# Substitutions at the interface of a UreF minibinder

The starting design is a 66-residue helical minibinder that lays its fourth helix across the bacterial urease accessory protein UreF. All structures and binding effects described here are computed predictions, not measurements.

Target sequence: MAIDTNFSDDIKQNQILQIWFSSSFPIGSFAYSHGLEAMIDNKYIKDEIDILNCINVLTNHGTLKNDFIYIKETYQGYELNDIVLANASCKERYFETISLGKSFSKILKETWGFDLEPKLSYPICIGKAGLYFKIPFDKLITFYFQSFISNLINICVKHIPLGQKIGQDCLLKSTSIVENFFKNSKKLNLSDIGGITFNLDLHSMHHEKLTSRIYIS

Starting design: MDELFRYFSPEVLERAEELLERGDFDGVMELLAEAMRSAGMSDEDSFEKAEFALIALINEHRRRRQ

This is the structural model for those sequences.
Amino acid sequence: MAIDTNFSDDIKQNQILQIWFSSSFPIGSFAYSHGLEAMIDNKYIKDEIDILNCINVLTNHGTLKNDFIYIKETYQGYELNDIVLANASCKERYFETISLGKSFSKILKETWGFDLEPKLSYPICIGKAGLYFKIPFDKLITFYFQSFISNLINICVKHIPLGQKIGQDCLLKSTSIVENFFKNSKKLNLSDIGGITFNLDLHSMHHEKLTSRIYIS
Amino acid sequence: MDELFRYFSPEVLERAEELLERGDFDGVMELLAEAMRSAGMSDEDSFEKAEFALIALINEHRRRRQ
């Protein structure tokens, strides 16, 4: 790893990410709250291990894996918003990701002077903002995952309920799950997105963006 | 009855358990999502519900192995 001799750039990057992923950032409620509360009410999530299994599924097989791919491809310059919206898993998820994107975009325009296209989904907004403000991808995606997981854990420990110590243990143990995912994630691409039934249009979109990439057939 | 599992026949659930025991979680996800679509659930609902169903199966499977 290259040694970063620009201390103020590293601090600024972390401060920006802390602001964007702060619980006080006005982007609305956590998208998974209704489904997660139903799982808890039906006793499918009862303890620390159940929460960690939930985080593992979301990270390695589910929504966080899909968001990782969307953010990564957007950060690399691909226009993916139509794919994200087409792959939304339910109507509630669809409206939530547009609502989150709208809230984030509004603050970016008003406070950060960055004007995004209208009606972008949240992961697309994050990828575009990260690229524009020159935030290293590894920092951007780490804060995104941590924010999601922290919100999930907070709902679980409040709704079950569990003590604050178990919440902190879950948060700490989740870092190993995320680190292992990131180690194995460099080869992930649009063909790895769960929930897509037909991939022909995805392949066509990649060909249109190959001016800066080696064609892969 | 549990809304989450209403789309799964006993045969689908038995296959899901076989995949689960092998650690093939992507296989469980695909099986459950396809069962939901074949039973009439829209594509936009099937992935999230399969996600939650997989989580429920893993956590119930762990408790049964105690």
């Amino acid at each position: 790893m290259a040694i970063d001799t620009n201390f103020s750039d590293d601090i600024k990057q972390n401060q920006i990410l802390q602001i964007w992923f702060s619980s006080s950032f006005p982007i609305g409620s956590f998208a998974y709250s209704h489904g997660l509360e139903a799982m808890i009410d039906n006793k499918y999530i009862k303890d620390e291990i159940d929460i960690l299994n939930c985080i593992n599924v979301l990270t390695n097989h589910g929504t966080l894996k899909n968001d990782f791919i969307y953010i990564k491809e957007t950060y690399q310059g691909y226009e993916l918003n139509d794919i994200v919206l087409a792959n939304a898993s339910c109507k509630e998820r669809y409206f939530e990701t547009i609502s989150l994107g709208k809230s984030f975009s509004k603050i970016l325009k008003e406070t950060w002077g960055f004007d995004l296209e209208p009606k972008l989904s949240y992961p697309i907004c994050i990828g575009k903002a990260g690229l524009y403000f020159k935030i290293p991808f590894d920092k951007l995606i780490t804060f995104y995952f941590q924010s999601f997981i922290s919100n999930l854990i907070n709902i679980c420990v409040k709704h079950i309920p569990l003590g604050q110590k178990i919440g902190q243990d879950c948060l700490l143990k989740s870092t190993s799950i995320v680190e292992n995912f990131f180690k194995n994630s460099k080869k992930l691409n649009l063909s790895d997105i769960g929930g897509i039934t037909f991939n022909l249009d995805l392949h066509s979109m990649h060909h249109e963006k190959l001016t800066s990439r080696i064609y892969i057939s | 009855m549990d809304e989450l599992f209403r789309y799964f026949s006993p045969e689908v659930l038995e296959r899901a358990e076989e995949l689960l025991e092998r650690g093939d979680f992507d296989g469980v996800m695909e099986l459950l999502a396809e069962a939901m679509r074949s039973a009439g659930m829209s594509d936009e609902d099937s992935f999230e519900k399969a996600e939650f169903a997989l989580i429920a199966l893993i956590n119930e499977h762990r408790r049964r192995r105690q």

Target residues are labelled as such throughout; all others belong to the binder. Early in helix 4, F47 rests on a glycine-rich patch and E51 hydrogen-bonds to target Y32 and T63. Midway along, F52 and I55 meet a nonpolar surface around target M39. At the far end, R62 and R63 form salt bridges with target aspartates. Helix 1 leans on target Y44, and helix 3 on target H61.

Each variant is made from the working design, the best so far, and compared with it.

## Helix 4 and its flanks

Variant 1 is F25Y+D43F+L54Y+E60F. Beforehand, F25, L54 and E60 lie against target H61, V57 and Y44 respectively, while D43 grazes target A88, S89 and T197. The set is expected to reduce affinity sharply. F43 finds target L202, but the binder shifts, F60 has no lasting partner, and F47 leaves target G62 and G194. The added aromatic bulk may pull the helix out of register.

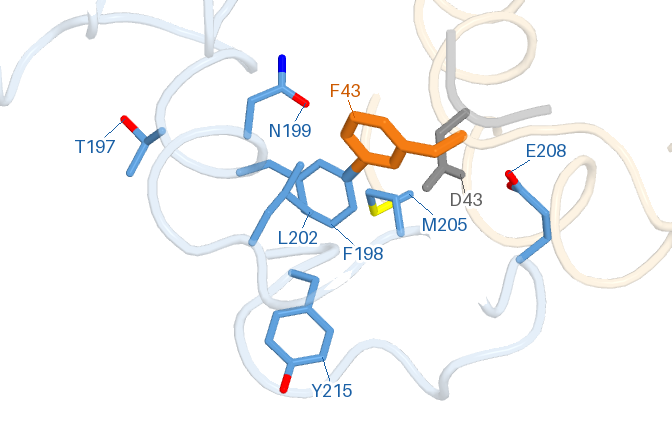
D43F near target T197, N199 and L202, with the old side chain gray, the new one orange and target residues blue. The close-ups each come from a single predicted structure, whose polar contacts are dashed; the discussion ignores those that don't recur across predictions.

Variant 2 carries D43E+E44I+F47Y+L54F. E44 makes backbone hydrogen bonds with target S89 and C90, and F47 covers target G62, S89, G194 and G195. By the score, the result is far inferior. In a shifted pose, I44 extends the backbone pairing to target K91, but Y47 only brushes target S89. The glycine patch may lack room for a tyrosine hydroxyl.

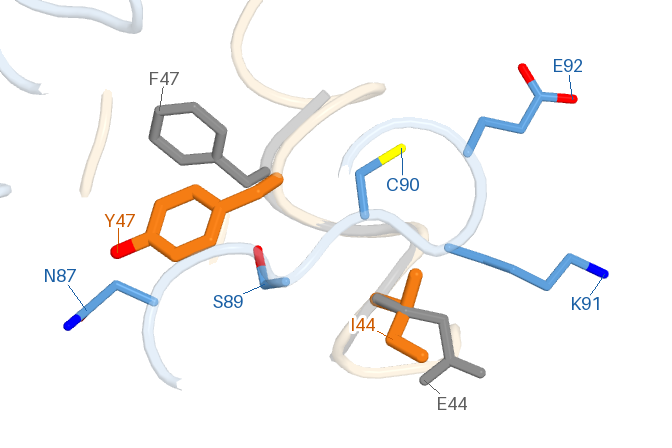
E44I and F47Y near target S89, C90 and K91, with the old binder overlaid on the new pose.

In variant 3, D26Y+R37V+F52M+I58N, the original D26 hydrogen-bonds to target H61, R37 grazes target T197, F52 covers target Y32, G35, L36 and M39, and I58 meets target N53. A large drop in affinity is expected. The binder moves, with Y26 settling on target G194 and G195. M52 keeps only target G35 and M39, suggesting that a flexible chain covers this surface less well than a ring.

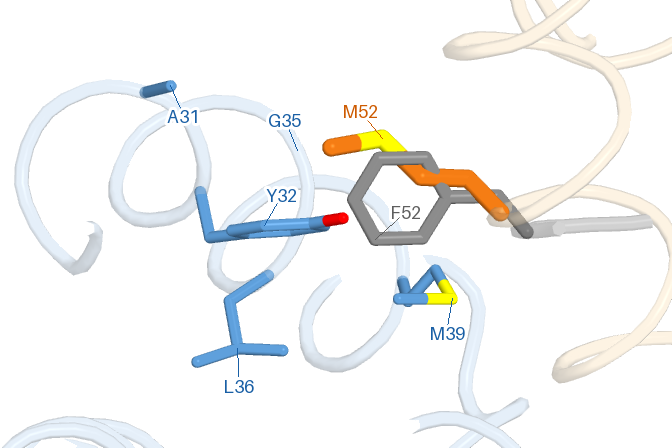
F52M beside target Y32, G35, L36 and M39.

Variant 4, D2T+L4A+D26F+I55L, alters the hydrogen-bond partners of target Y44 (D2) and target H61 (D26), the lightly engaged L4, and I55, which sits on target M39, C54 and V57. It is far inferior by the score. No reliable pose emerges, so contacts cannot explain the loss.

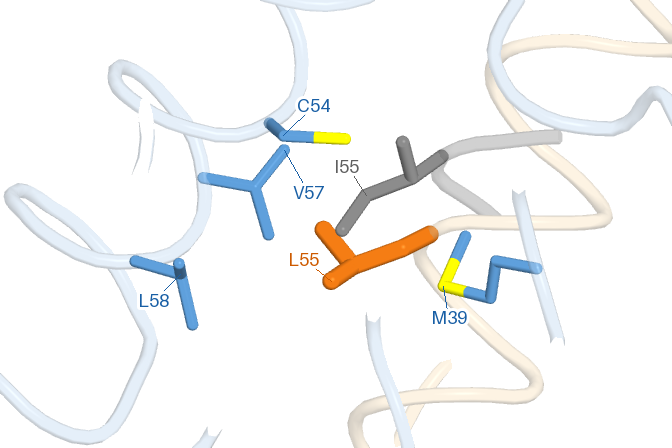
I55L with target M39, C54, V57 and L58.

Variant 5 combines D43L+E48P+E51N. D43 and E48 only skim the surface, whereas E51 bonds to target Y32 and T63 and lies along target L58 and G62. Predicted affinity falls steeply. N51 retains only target L58, and P48 has no steady contact. Shortening residue 51 may contribute, as may a proline that disrupts the helix's own hydrogen bonds.

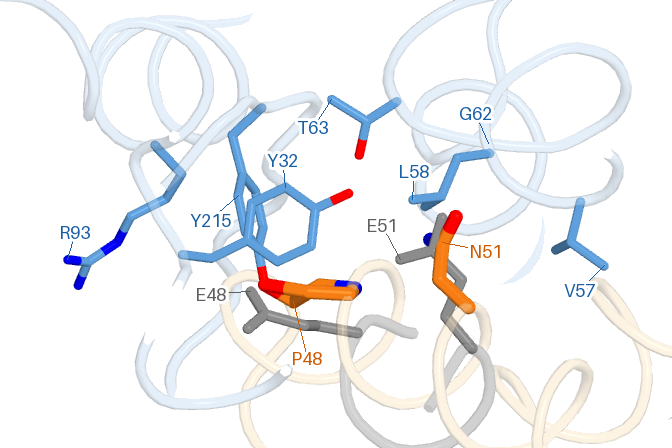
E51N and E48P near target Y32, L58, T63 and R93.

Variant 6 is F47H+E48N+F52M+N59D. Besides the peripheral E48, it replaces the rings on the glycine patch and target M39, and N59, which hydrogen-bonds to target N53 and the target Y44 backbone. The score marks it as greatly inferior. Its placement is too uncertain to read contacts, although D59 could plausibly repel target D50.

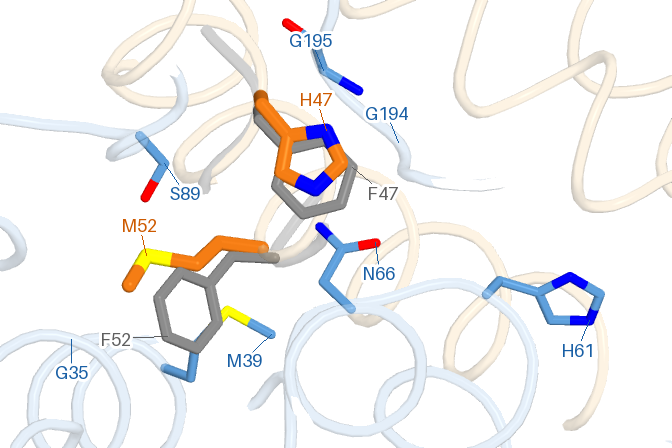
F47H and F52M overlaid on the earlier pose, near target M39, G194 and G195.

## The acidic patch and the central face

Variant 7 introduces D26N+A56V+R62H. D26 bonds to target H61, A56 touches target Y44, and R62 forms salt bridges with target D47 and D50. The combination is expected to reduce affinity. N26 keeps its hydrogen bond and V56 adds target M39, but H62 holds only target I49. Histidine, shorter and mostly neutral, probably cannot stand in for arginine against these carboxylates.

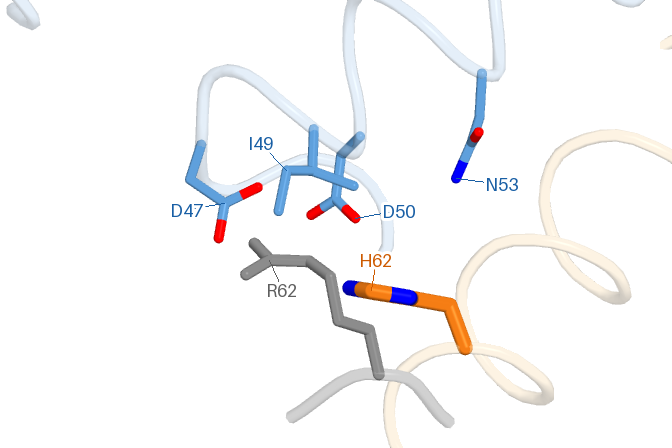
R62H beside target D47, I49, D50 and N53.

Variant 8, F47N+L54W+I55M+I58Y, changes the ring on the glycine patch and the aliphatic residues covering target M39, N53, C54 and V57. It proves far inferior by the score. The pose shifts, W54 reaches target I196 and M55 reaches target F198, while N47 disengages and R62 loses target D47. The new packing apparently cannot offset those losses.

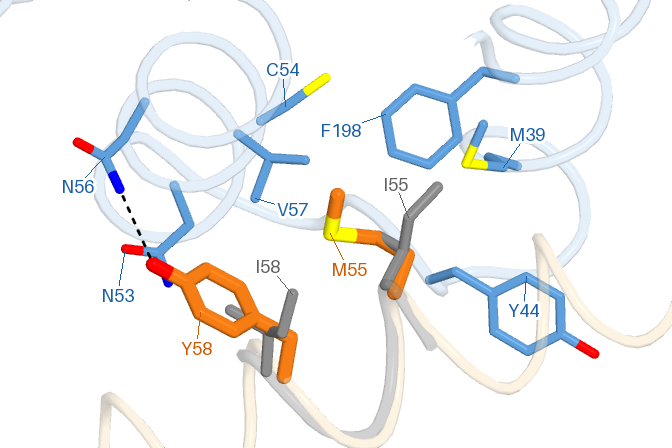
I55M and I58Y near target M39, N53, V57 and F198, with the old binder overlaid on the new pose.

With F47Y+E51R+I55L, variant 9 replaces residues seated on target G194, T63 and C54 respectively. Affinity is expected to be much reduced. R51 forms salt bridges with target E92 and E96, and Y47 also moves to target E92. The reversed charge may draw the helix toward a different acidic site at the expense of its original fit.

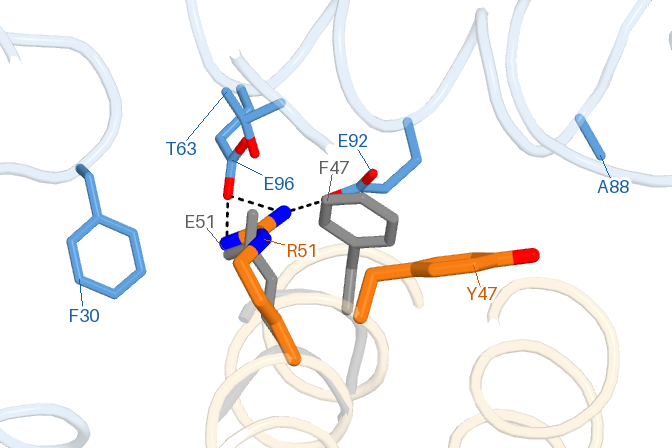
E51R and F47Y near target F30, E92 and E96, with the old binder overlaid on the new pose.

## The two ends of helix 4

Variant 10 is E44F+A56V+R62K. E44 pairs with the backbone of target S89 and C90, A56 meets target Y44, and R62 bridges target D47 and D50. This one is inferior by the score. F44 trades backbone bonds for packing against target A88 and S89, and K62 merely grazes target N53. Positive charge alone seems insufficient at 62, perhaps because lysine lacks arginine's reach and forked tip.

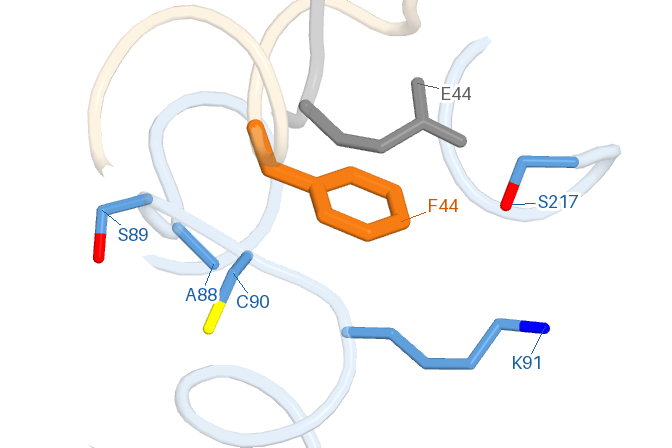
E44F beside target A88, S89 and C90.

Variant 11, D26H+E44Y+R62Y, alters the partners of target H61, the target S89 loop and the acidic patch. Lower affinity is predicted. Y44 lies against target A88 and R93, H26 hardly meets target H61, and Y62 forms no salt bridge. Lost charge pairing is a likely cost shared by all three replacements of R62.

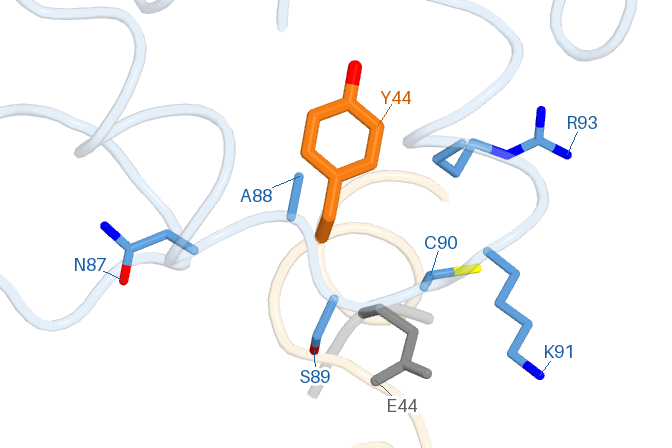
E44Y near target A88, S89 and R93.

## The glycine patch and the nonpolar surface

Variant 12 carries F5L+F47H+E51R. F5 rests on target Y44, F47 on the glycine patch and E51 on target T63. The score rates it far inferior. L5 keeps its contact, but the binder shifts, placing H47 on target I196 and T197 and leaving R51 with only target G62. A smaller, polar ring may seat poorly on the patch, though the charge reversal confounds this reading.

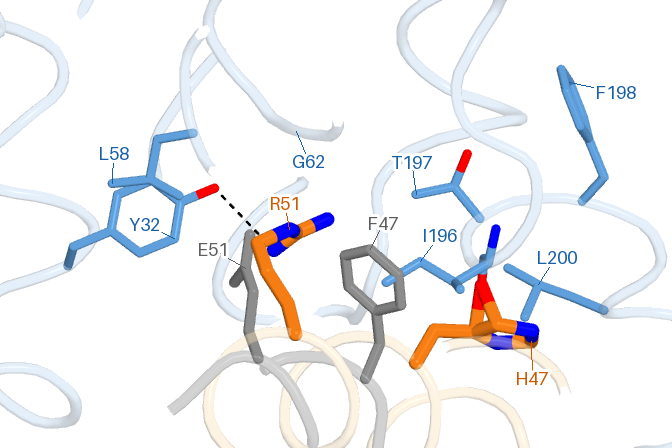
E51R and F47H near target G62, I196 and T197.

In variant 13, F52W+I55M+A56F+R63N, the first three original residues cover the surface around target M39 and Y44, while R63 bonds to target D50 and the target K43 backbone. These changes are expected to reduce affinity. Central packing survives, and N63 hydrogen-bonds to target K46. The cost may lie in losing the arginine's bonds, or in D2 and F5 leaving target Y44. The starting sequence remains the working design.

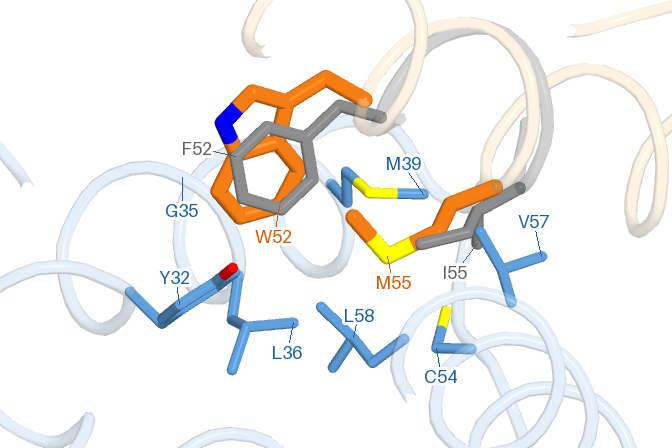
F52W and I55M against target Y32, M39, C54 and L58.

## The rim of the interface

Variant 14 is F25Q+D26A+D43P+E44P. F25 and D26 both contact target H61, D43 skims the target S89 loop, and E44 pairs with its backbone. The set is expected to enhance affinity and becomes the working design. Q25 hydrogen-bonds to target N56 and H61, apparently taking over the polar role of D26. P44 rests on target N87 without the former backbone bonds. Prolines suit a helix's first turn and may stiffen it here, but no substitution can be credited alone.

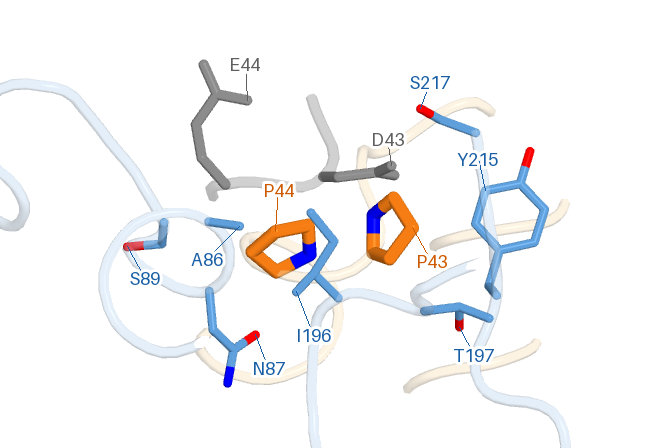
E44P and D43P near target N87, S89 and T197.

Variant 15 adds D2P+D45E+E48D. In the working design, D2 hydrogen-bonds to target Y44, D45 has no stable partner, and E48 now forms a salt bridge with target R93. The result is superior by the score, and all three substitutions carry forward. D48 keeps the bridge and also meets target S89, while M1 gains target A38 and M39. This added packing may outweigh the lost hydrogen bonds from D2 to target Y44 and from E51 to target Y32.

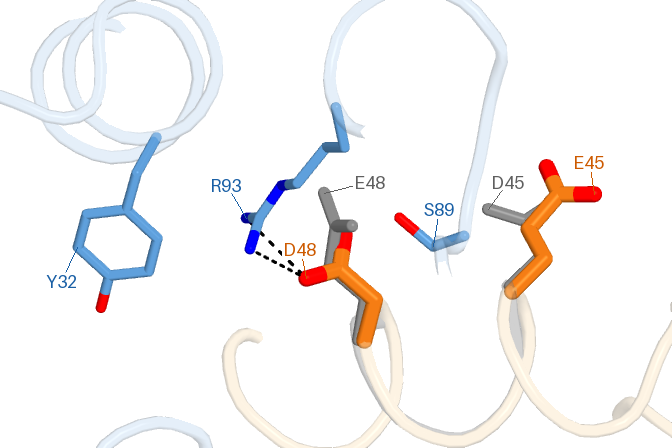
E48D and D45E near target Y32, S89 and R93.

## The middle of helix 4

Variant 16 combines E51S+F52W+A56F+E60Q. E51 bonds to target T63, F52 covers target Y32, G35 and M39, and A56 and E60 touch target Y44. Expected affinity is about unchanged, so the working design stays. S51 gives up the hydrogen bonds and D48 loses its salt bridge, but W52 reaches target L36 and C54. Extra nonpolar contact may balance the polar losses.

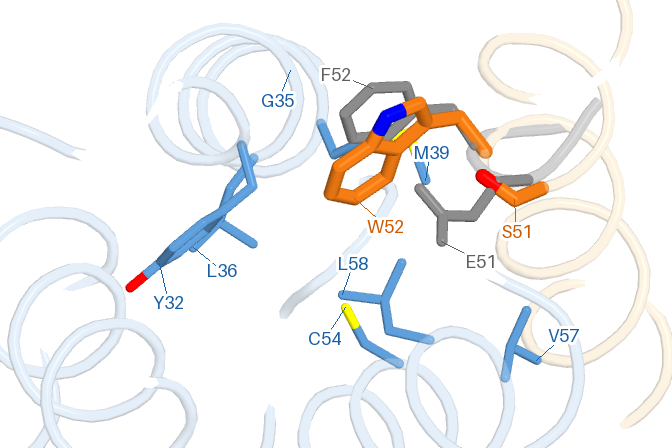
F52W and E51S near target L36, M39, C54 and L58.

Variant 17 is P43Q+P44Q+F52H+I55F. The prolines lie by target T197 and N87, F52 meets target M39, and I55 nestles among target M39, I45, C54 and V57. A severe reduction in affinity is predicted. The model finds no dependable pose, so a polar ring at 52 and crowding at 55 are only possible explanations.

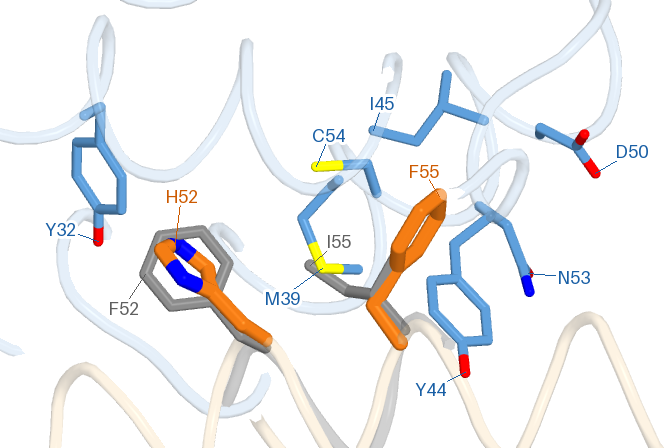
I55F and F52H with target Y32, M39, I45 and C54.

Variant 18, A26N+F47R+E51L+A56L, changes a residue grazing target H61 and the partners of the glycine patch, target T63 and target Y44. It is far inferior by the score. The binder shifts, neither R47 nor L51 holds a steady contact, and Q25 loses its bond to target N56. Removing both neighboring supports probably unseats the helix.

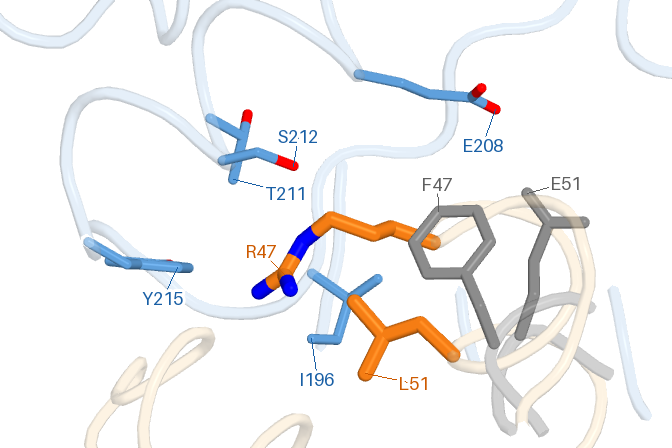
E51L and F47R near target I196, E208 and Y215, with the old binder overlaid on the new pose.

## The whole interface

The best design is variant 15, which carries D2P+F25Q+D26A+D43P+E44P+D45E+E48D. It is far superior to the start by the score, and its interface is predicted with confidence.

Final design: MPELFRYFSPEVLERAEELLERGDQAGVMELLAEAMRSAGMSPPESFDKAEFALIALINEHRRRRQ

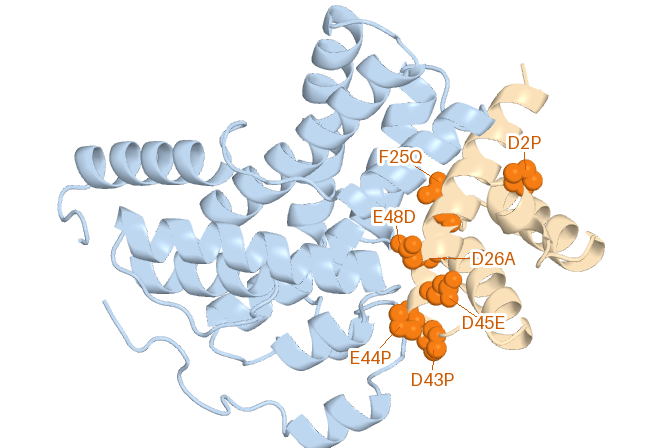
The final complex, with the target pale blue, the binder pale orange and side chains that differ from the start as orange spheres.

Because substitutions come in groups, the preferences at single positions are inferences. The predictions favor a helix with phenylalanine at 47 on target G62, G194 and G195, a large aromatic at 52 over target G35 and M39, and isoleucine at 55 against target C54 and V57. They also favor arginines at 62 and 63 facing the acidic patch of target D47 and D50, with N59 hydrogen-bonding nearby. Glutamate at 51 suits target T63, although serine is tolerated in a variant that also carries W52 and F56.

The predicted gains come from changes at the rim: glutamine at 25 toward target N56 and H61 with alanine beside it, prolines at the start of helix 4, and a set that includes aspartate at 48 by target R93. The predictions disfavor variants that replace F47, I55 or either arginine, put methionine or histidine at 52, put arginine, asparagine or leucine at 51, or place a proline deeper in the helix. New contacts that come with a shifted pose are consistently a poor trade.